# Nanobody mutations against a bacterial protein adenylyltransferase

Target, a bacterial protein adenylyltransferase: MRYIDQLIADFKKILKDNKKILAEKLAEILDNVNYLHPFREGNGRTQREFLRLLALEKGLTLNLNPPDNESVYERYMKGTIESDVKTLTELIFELINRNEK

Starting nanobody, numbered sequentially along the chain: QVQLVESGGGLVQAGGSLRLSCAASGSSLSLYSIGWYRQAPGKQRDFLAVISRRSNAFYADSVKGRFTISRDNAKNTAYLQMNSLKVEDTAVYYCAALDREDFSFRYWGQGTQVTVSS

Co-folded model of the target and the binder:
């Protein structure tokens, strides 16, 4: 079993009210799908769609590339380039809470 | 779509400085985050730095404090200022434009040679 398959299985077990834990696991999943060479494959759209669908299973909205917020995209870029799971967790947590509406 | 041409490479003694330019045509540089990479013979292409559309810069640890990436959108050009050069900085240097949707550097220049002599 691939490590990424275990992360996804763990995510599915997290209760939807535990948003900080959900954000942490989403950040770990994102970091793992990008760990090799994020600049070689051109898979960013597919990876973001995958995370969006995972978040949606928990009733959450997640958009890492909003057209009206360059700061979000810069934090996504920095967190990915540096493999900084903490920065990615904070970003994802902010995004899923902003979209509670 | 966007075409990139690097310039400013050459021969420099260790401890010296060079400023590389990345001139864009066919599209506005303002649409892209711009990165710099290098490739020494027999090695993989190494990430050096990236500058966002808002001019926020991020660096590889190996070049922090020595290299500075910048952009001048009015001149449709990005730059890499390289100070305190070392022999191990010898490589072909490439600039690249980041495709926002694919989150990948899709558009590349042809490269400019930098040779650092001891």
């Amino acid at each position: 079993m691939r490590y990424i398959d275990q992360l996804i299985a763990d995510f599915k077990k997290i209760l939807k009210d535990n948003k900080k834990i959900l954000a942490e696991k989403l950040a770990e999943i994102l970091d793992n799908v990008n760990y090799l060479h994020p600049f070689r494959e051109g898979n960013g759209r597919t990876q973001r769609e995958f995370l969006r669908l995972l978040a949606l299973e928990k009733g959450l909205t997640l958009n890492l590339n909003p057209p009206d917020n360059e700061s979000v995209y810069e934090r996504y870029m920095k967190g990915t380039i540096e493999s900084d799971v903490k920065t990615l967790t904070e970003l994802i947590f902010e995004l899923i809470n902003r979209n509670e509406k | 779509q966007v075409q990139l041409v690097e310039s400013g490479g050459g021969l420099v003694q260790a401890g010296g400085s060079l400023r590389l330019s990345c001139a864009a045509s066919g599209s506005s540089l303002s649409l892209y985050s711009i990165g710099w990479y290098r490739q020494a013979p027999g090695k993989q292409r190494d990430f050096l730095a990236v500058i966002s559309r808002r001019s926020n810069a991020f660096y590889a640890d190996s070049v922090k404090g020595r290299f500075t990436i910048s952009r001048d959108n009015a001149k449709n050009t990005a730059y890499l200022q390289m100070n305190s050069l070392k022999v191990e900085d010898t490589a072909v240097y490439y600039c690249a434009a980041l495709d926002r949707e694919d989150f990948s550097f899709r558009y590349w220049g042809q490269g400019t040679q930098v040779t650092v002599s001891s």

All structures and outcomes here were computed, and none was measured in an experiment.

## CDR2 and the target's Glu74 helix

The first mutant, Asn56→Phe in the nanobody's CDR2, was predicted to weaken binding. Asn56 had rested against the target's Glu74 and hydrogen-bonded to it. A phenyl ring cannot make that bond, which may have mattered in this background, but the mutant could not be placed reliably on the target. The starting design remained the parent.

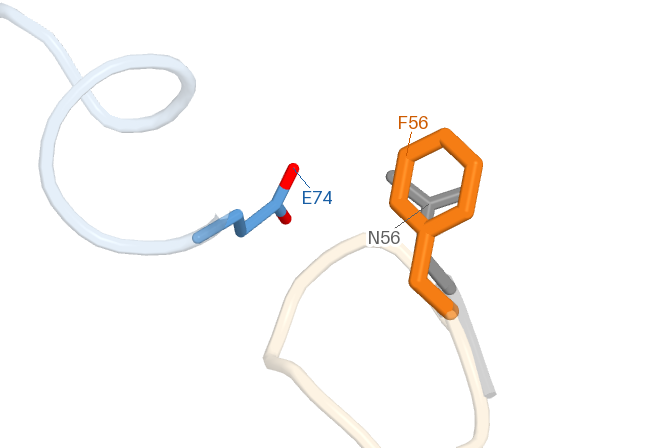
Asn56→Phe beside target Glu74, with the old side chain in gray, the new one in orange and target residues in blue. In every panel, a dashed line is a polar contact in that particular model; the text follows the consensus of the predictions, so the two can differ.

Phe58→Arg, also in CDR2, was computed to be unfavorable and was dropped. The ring had lain against the target's Met77 and Lys78, and no dependable pose emerged with arginine. Putting a positive charge next to a lysine, while removing a flat nonpolar surface, was a plausible cause.

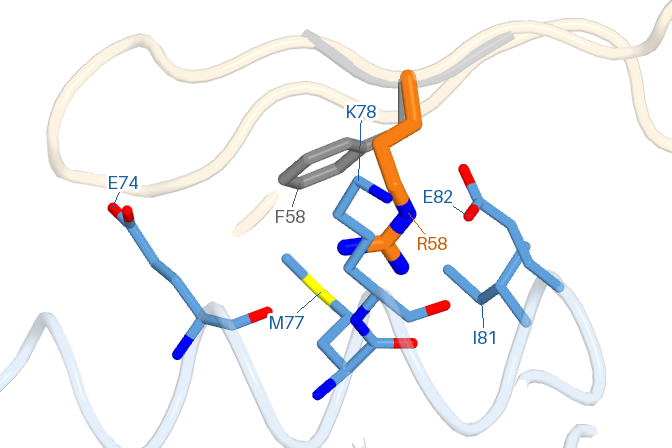
Phe58→Arg laid onto the earlier design's pose, with target Glu74, Met77, Lys78, Ile81 and Glu82.

## CDR3, from the target's Arg45 to Tyr73

The CDR3 pair Glu101→Gln and Asp102→Glu was predicted to be harmless but no help, so the parent stayed. Gln101 lost the glutamate's salt bridges to the target's Arg45 and Arg48 and its hydrogen bond to Asn65, while its backbone still bonded to both arginines. Glu102 preserved the aspartate's contacts with target Gly42, Gly44 and Arg45 and added packing against Arg45. Either the two effects offset each other or neither mattered much.

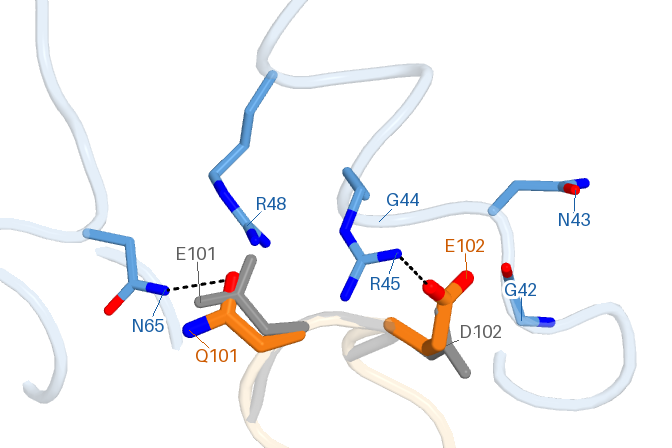
Glu101→Gln and Asp102→Glu with target Gly42, Asn43, Gly44, Arg45, Arg48 and Asn65.

Leu98→Met in CDR3 was predicted to strengthen binding, and this mutant became the parent. Both side chains packed against the target's Phe39 and Tyr73. Methionine is longer, unbranched and more flexible, so it may have settled better against those rings. A hydrogen bond also appeared between the nanobody's Gln44 and the target's Arg40.

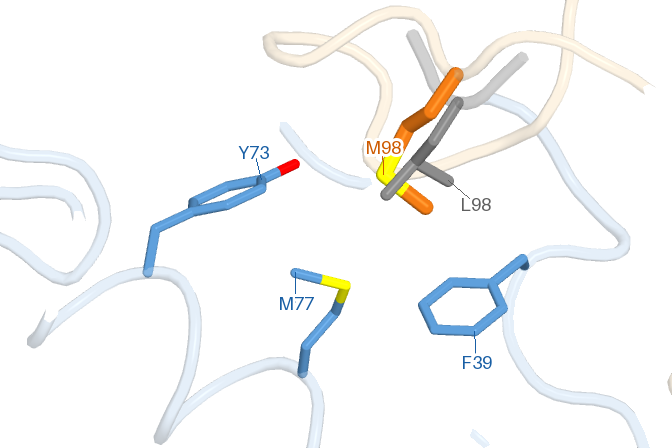
Leu98→Met with target Phe39, Tyr73 and Met77.

The calculation favored Asp102→Glu together with Phe103→Met, and both were carried forward. In this parent, Asp102 had only packed on the target's Gly42 and bonded to Gly44 through the backbone. The longer Glu102 added hydrogen bonds to the target backbone at Asn43, Gly44 and Arg45, plus a salt bridge to Arg45. Backbone NH groups beside an arginine make a natural site for a carboxylate. Met103 took over the ring's packing against target Tyr73, Tyr76, Met77 and Thr80, though not Phe39. Elsewhere, the nanobody's Val50 gained contact with target Ile81 as its Phe58 lost it, and its Gln44 bond disappeared. This mutant alone could not divide the credit between the mutations.

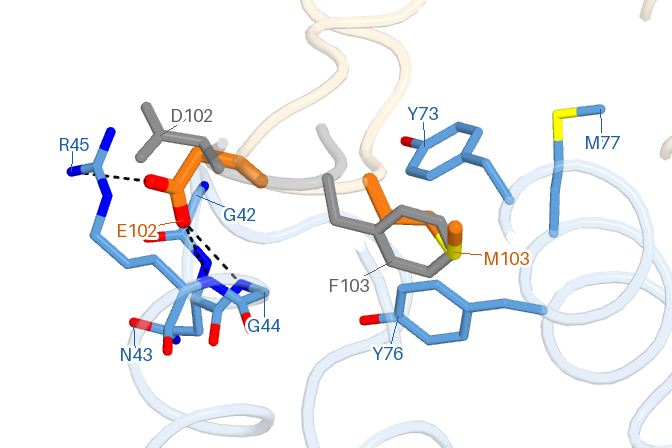
Phe103→Met and Asp102→Glu with target Gly42, Asn43, Gly44, Arg45, Tyr73, Tyr76 and Met77.

## The CDR loops along the target's helix and Gly42 loop

Leu29→Phe in CDR1, combined with Asn56→Phe, was computed to be favorable and gave the next parent. Position 29 had no consistent contact with the target before or after. Phe56 gave up the hydrogen bond to target Glu74 but packed against Glu74 and Lys78, whose side chains offer nonpolar stems to a ring. Since Asn56→Phe alone had been disfavored in the starting design, its effect probably depended on Phe29 or on the altered CDR3, unless Phe29 supplied the gain itself.

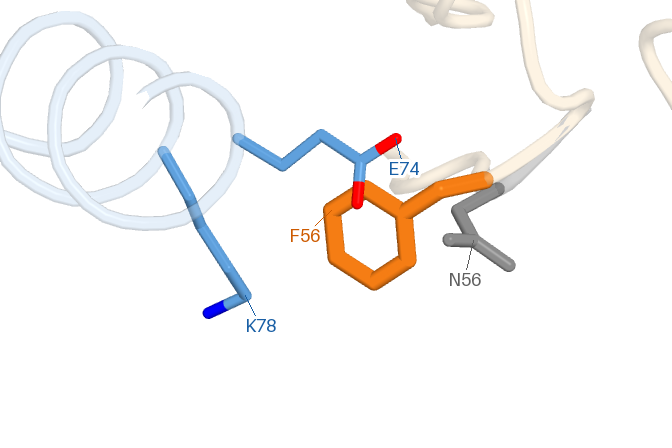
Asn56→Phe with target Glu74 and Lys78.

Ser52→Glu in CDR2 with Ser104→Thr in CDR3 was predicted to weaken binding greatly, and neither was kept. Ser52 had sat against the target's Glu74 and hydrogen-bonded to it, whereas Ser104 only grazed target Arg40, Glu41 and Gly42. The mutant had no trustworthy pose. A larger, acidic residue facing Glu74 seemed the likelier problem, although the threonine was not tested separately.

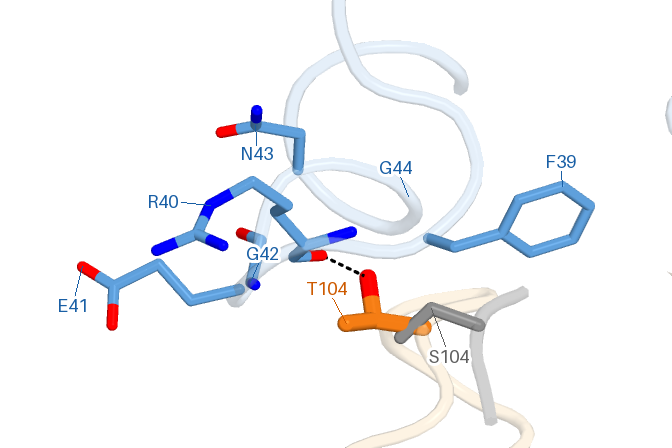
Ser104→Thr beside the target stretch from Phe39 to Gly44.

Arg54→Lys in CDR2 made essentially no difference to predicted binding and was not adopted. Lysine still packed on the target's Glu70 but lost the arginine's salt bridge to Glu74, while the nanobody's Glu101 gained one to target Arg45. The bridge from position 54 was apparently dispensable, or its loss was compensated.

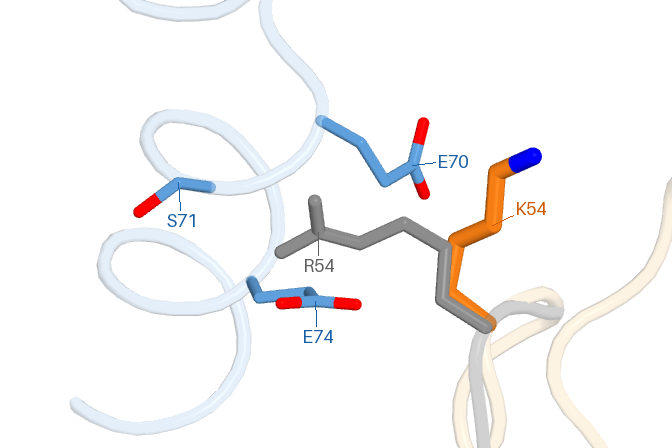
Arg54→Lys with target Glu70, Ser71 and Glu74.

The double reversion Glu102→Asp and Met103→Phe was strongly disfavored by the calculation, leaving the parent in place. The shorter Asp102 lost the side-chain hydrogen bonds to the target's Asn43 and Gly44 backbone, along with the packing and salt bridge at Arg45. Phe103 touched the same target residues as methionine and also Phe39, as did the nanobody's Phe47 and Met98. Those extra contacts evidently did not make up for the reversion, and the result agreed with the earlier gain from the opposite pair.

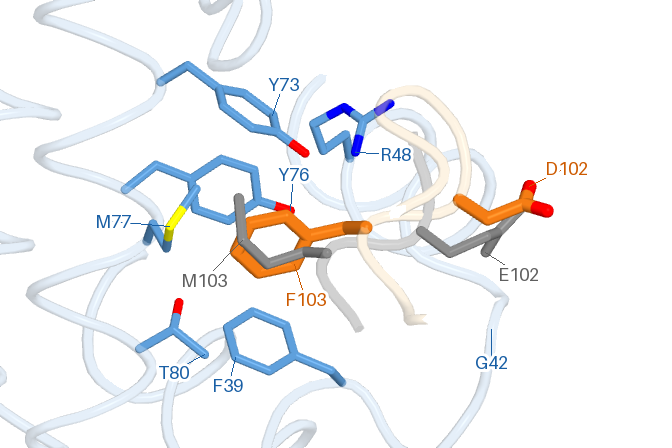
Met103→Phe and Glu102→Asp with target Phe39, Gly42, Arg48, Tyr73, Tyr76, Met77 and Thr80.

## CDR2 and its flank

Tyr59→Asp, at the edge of CDR2, was predicted to be helpful and was carried into the parent. Neither residue made lasting contact with the target, so any effect was presumably indirect. The nanobody's Ser33 gained a hydrogen bond to target Tyr73. Its Arg100 exchanged a side-chain bond to target Asn65 for one from its backbone, and also bonded to the backbone of Pro66. The contacts did not show how position 59 brought this about.

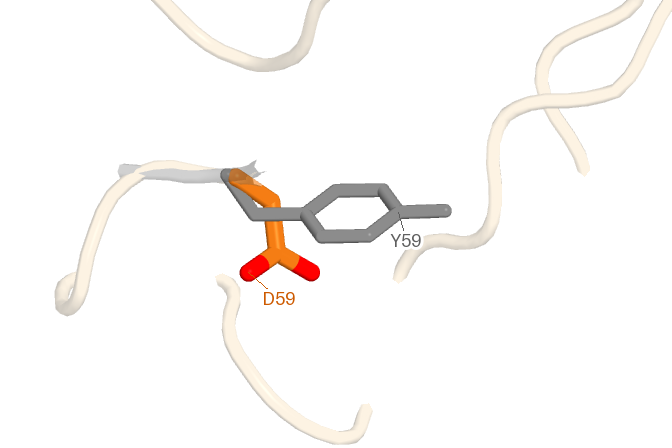
Tyr59→Asp, with no target residue close enough to be drawn.

Ser52→Tyr was computed to be highly unfavorable and was discarded. Serine's small hydroxyl side chain had bonded to the target's Glu74 at close range, and with tyrosine the complex could not be modelled with confidence. Tyrosine also has a hydroxyl but holds it at the far end of a bulky ring, which suggested that space here was tight.

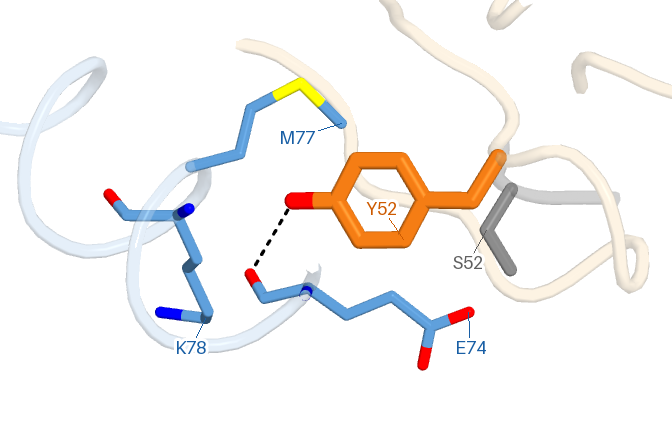
Ser52→Tyr with target Glu74, Met77 and Lys78.

Phe58→Trp was expected to hurt binding, so phenylalanine stayed. In this parent, Phe58 packed against the target's Lys78, Ile81 and Glu82. Tryptophan lay against Met77 and Lys78 and hydrogen-bonded to Glu82, but no longer reached Ile81, and the nanobody's Met98 lost contact with target Tyr73. The new polar bond seemed a poor trade for that nonpolar packing.

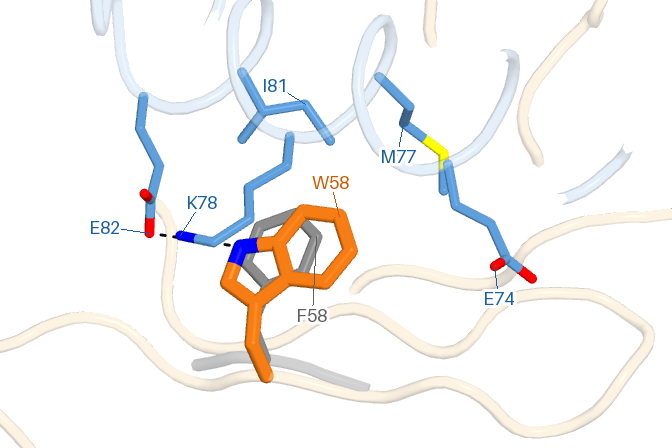
Phe58→Trp with target Glu74, Met77, Lys78, Ile81 and Glu82.

## Around the target's Glu70, Tyr73 and Ile81

The calculation disfavored Ser33→Asp in CDR1 paired with Ser104→Ile, and the parent was retained. Asp33 kept the hydrogen bond to the target's Tyr73 and added packing on Tyr73 and Met77. Ile104 pressed against target Arg40, Glu41 and Gly42, where serine had made only glancing contact. However, the nanobody's Arg53 lost its packing on target Glu70, Met98 its packing on Tyr73, and Arg100 its bond to Pro66. One or both larger side chains may have nudged the neighboring loops out of position.

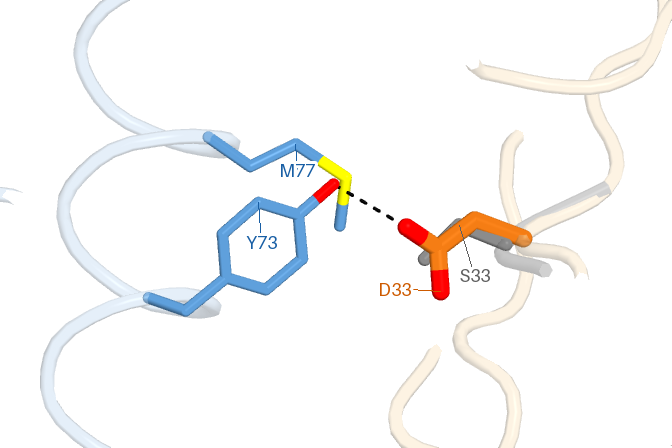
Ser33→Asp with target Tyr73 and Met77.

Ser52→Lys with Arg100→Asn in CDR3 was predicted to be very harmful, and both were dropped. No reliable pose was found. Arg100 had formed a salt bridge with the target's Glu70, packed on Tyr73 and bonded to Asn65 and Pro66, a span that a short, neutral asparagine could hardly cover. Lysine complemented the charge of target Glu74 but, like glutamate and tyrosine, was much larger than Ser52. Either mutation could have accounted for the result.

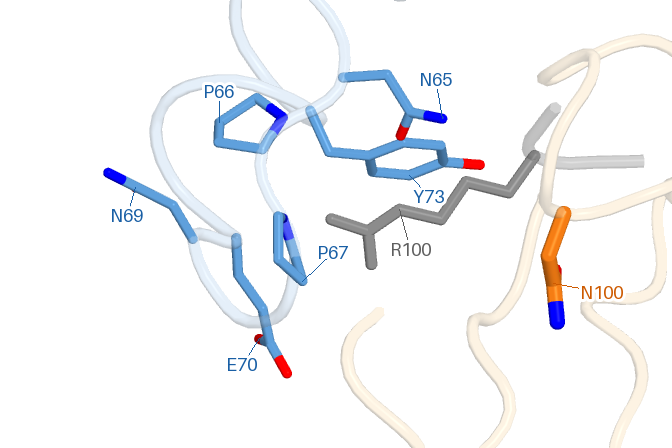
Arg100→Asn with target Asn65, Pro66, Pro67, Asn69, Glu70 and Tyr73.

Phe58→Tyr added only a hydroxyl, yet it was predicted to weaken binding sharply and was not kept. The ring still lay against the target's Lys78 and Glu82 but lost Ile81. The nanobody's Met98 shifted from target Tyr73 to Ile81, and its framework Arg45 picked up target Phe39, suggesting a changed seating. With the arginine and tryptophan results, this pointed to a preference for a plain nonpolar ring, though it did not explain why tyrosine cost so much.

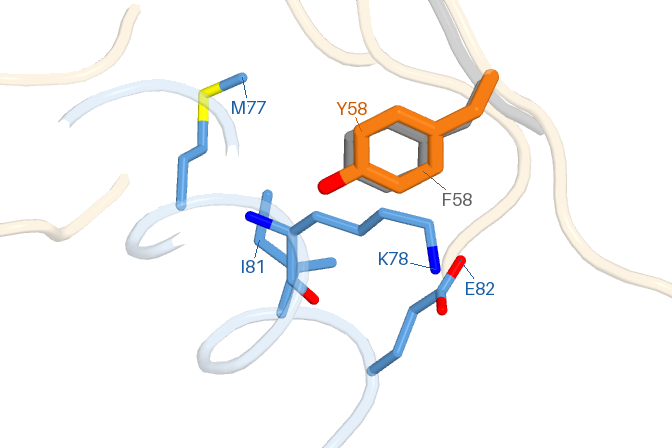
Phe58→Tyr with target Met77, Lys78, Ile81 and Glu82.

Ser33→Phe with Arg53→Leu in CDR2 was expected to hurt binding badly, and the parent again stood. Ser33 had hydrogen-bonded to the target's Tyr73 and Arg53 had packed against Glu70, while the mutant's placement was too uncertain to read contacts from. Phenylalanine removed a hydroxyl and added bulk, and leucine removed a positive charge near an acidic residue. Their contributions could not be separated.

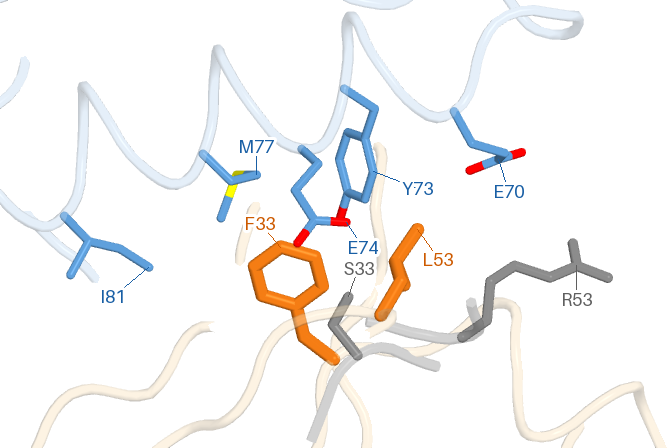
Ser33→Phe and Arg53→Leu with target Glu70, Tyr73, Glu74, Met77 and Ile81.

## CDR3 and the target's Tyr73–Thr80 patch

Met98→Leu together with Met103→Ala was computed to be strongly unfavorable and was set aside. Leu98 packed on the target's Phe39 in place of Tyr73 and Met77. Alanine was too short for the patch of target Tyr73, Tyr76, Met77 and Thr80, and only brushed other residues. The nanobody's Ser33 also lost its bond to target Tyr73, and Glu102 its bond to Asn43. Vacating the patch probably contributed, but leucine had already fared worse than methionine at position 98.

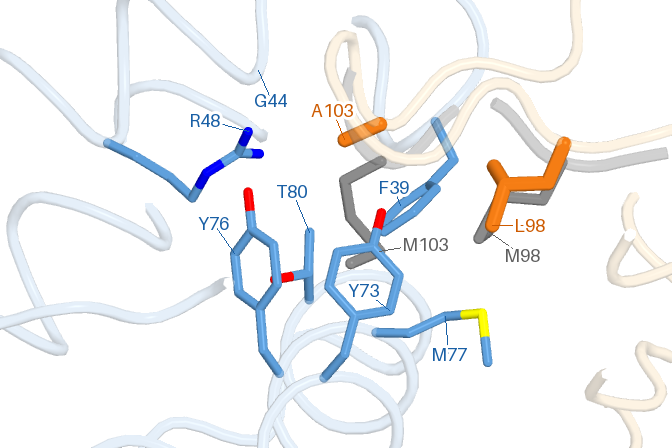
Met103→Ala and Met98→Leu with target Phe39, Gly44, Arg48, Tyr73, Tyr76, Met77 and Thr80.

Met103→Phe on its own was heavily disfavored by the calculation, so methionine was retained. Both side chains packed against the target's Tyr73, Tyr76, Met77 and Thr80. With the ring, however, the nanobody's Ser33 lost its bond to target Tyr73, its Glu101 stopped packing on Arg45, and its bonds to Asn65 were rearranged. The rigid ring may have filled the site only by displacing its neighbors. This mutant isolated a predicted preference for Met103 even with Glu102 present.

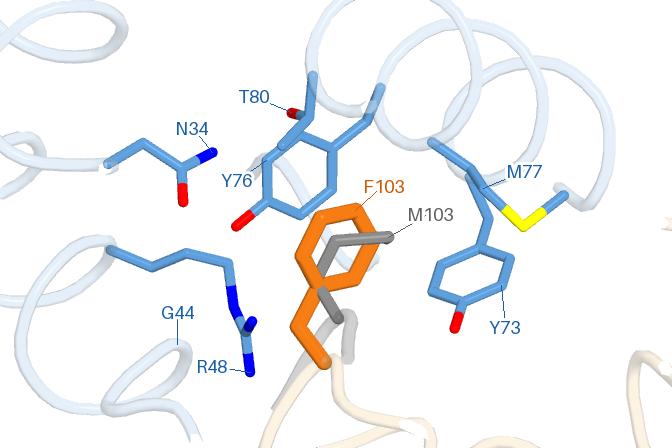
Met103→Phe with target Asn34, Gly44, Arg48, Tyr73, Tyr76, Met77 and Thr80.

## The complete interface

The best design was the parent established by Tyr59→Asp, which also carried Leu29→Phe, Asn56→Phe, Leu98→Met, Asp102→Glu and Phe103→Met. It was predicted to bind far more strongly than the starting nanobody, and its interface was modelled with confidence.

Final nanobody: QVQLVESGGGLVQAGGSLRLSCAASGSSFSLYSIGWYRQAPGKQRDFLAVISRRSFAFDADSVKGRFTISRDNAKNTAYLQMNSLKVEDTAVYYCAAMDREEMSFRYWGQGTQVTVSS

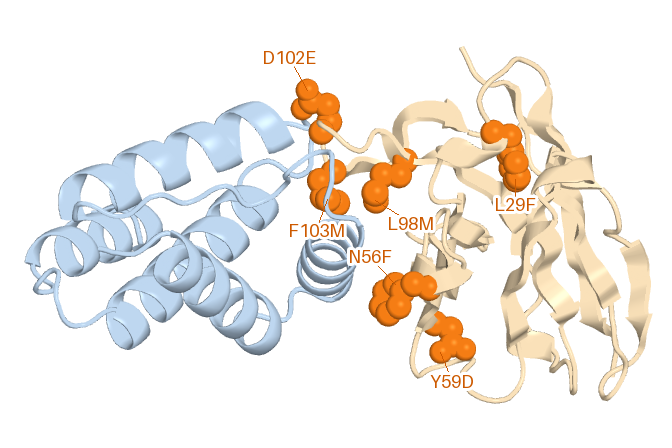
The whole final complex, with the target in pale blue, the nanobody in pale orange and side chains that differ from the start as orange spheres.

## What the target wants from a binder

The predictions favored flexible nonpolar side chains against the target's Tyr73 and Met77. Methionine was preferred to leucine at nanobody position 98 and to phenylalanine at 103, each in a single mutant. Toward the target's Lys78, Ile81 and Glu82, they favored Phe58 over arginine, tryptophan and tyrosine, with the nanobody's Phe47 and Phe105 also covering Ile81.

At the target's Gly42–Arg45 segment, the favored designs had Glu102, long enough to reach both the backbone and Arg45, although its benefit was never isolated. The neighboring Glu101 supplied backbone bonds, and the need for its charge was less clear.

Small hydroxyl side chains suited the close approaches, with nanobody Ser52 at target Glu74 and nanobody Ser33 at target Tyr73. The acidic Glu70 and Glu74 were met by the nanobody's Arg53, Arg54 and Arg100, and lysine served about equally at 54. Phe56 was favored only alongside Phe29 and the revised CDR3, while Asp59 was predicted to help without touching the target.

The calculations argued against bulk at position 52 and polar or larger replacements at 58. Paired mutants also cautioned against enlarging 33 or 104, shrinking 103 and removing Arg53 or Arg100. New local contacts did not ensure better predicted binding, especially when the nanobody's hold on target Tyr73 loosened.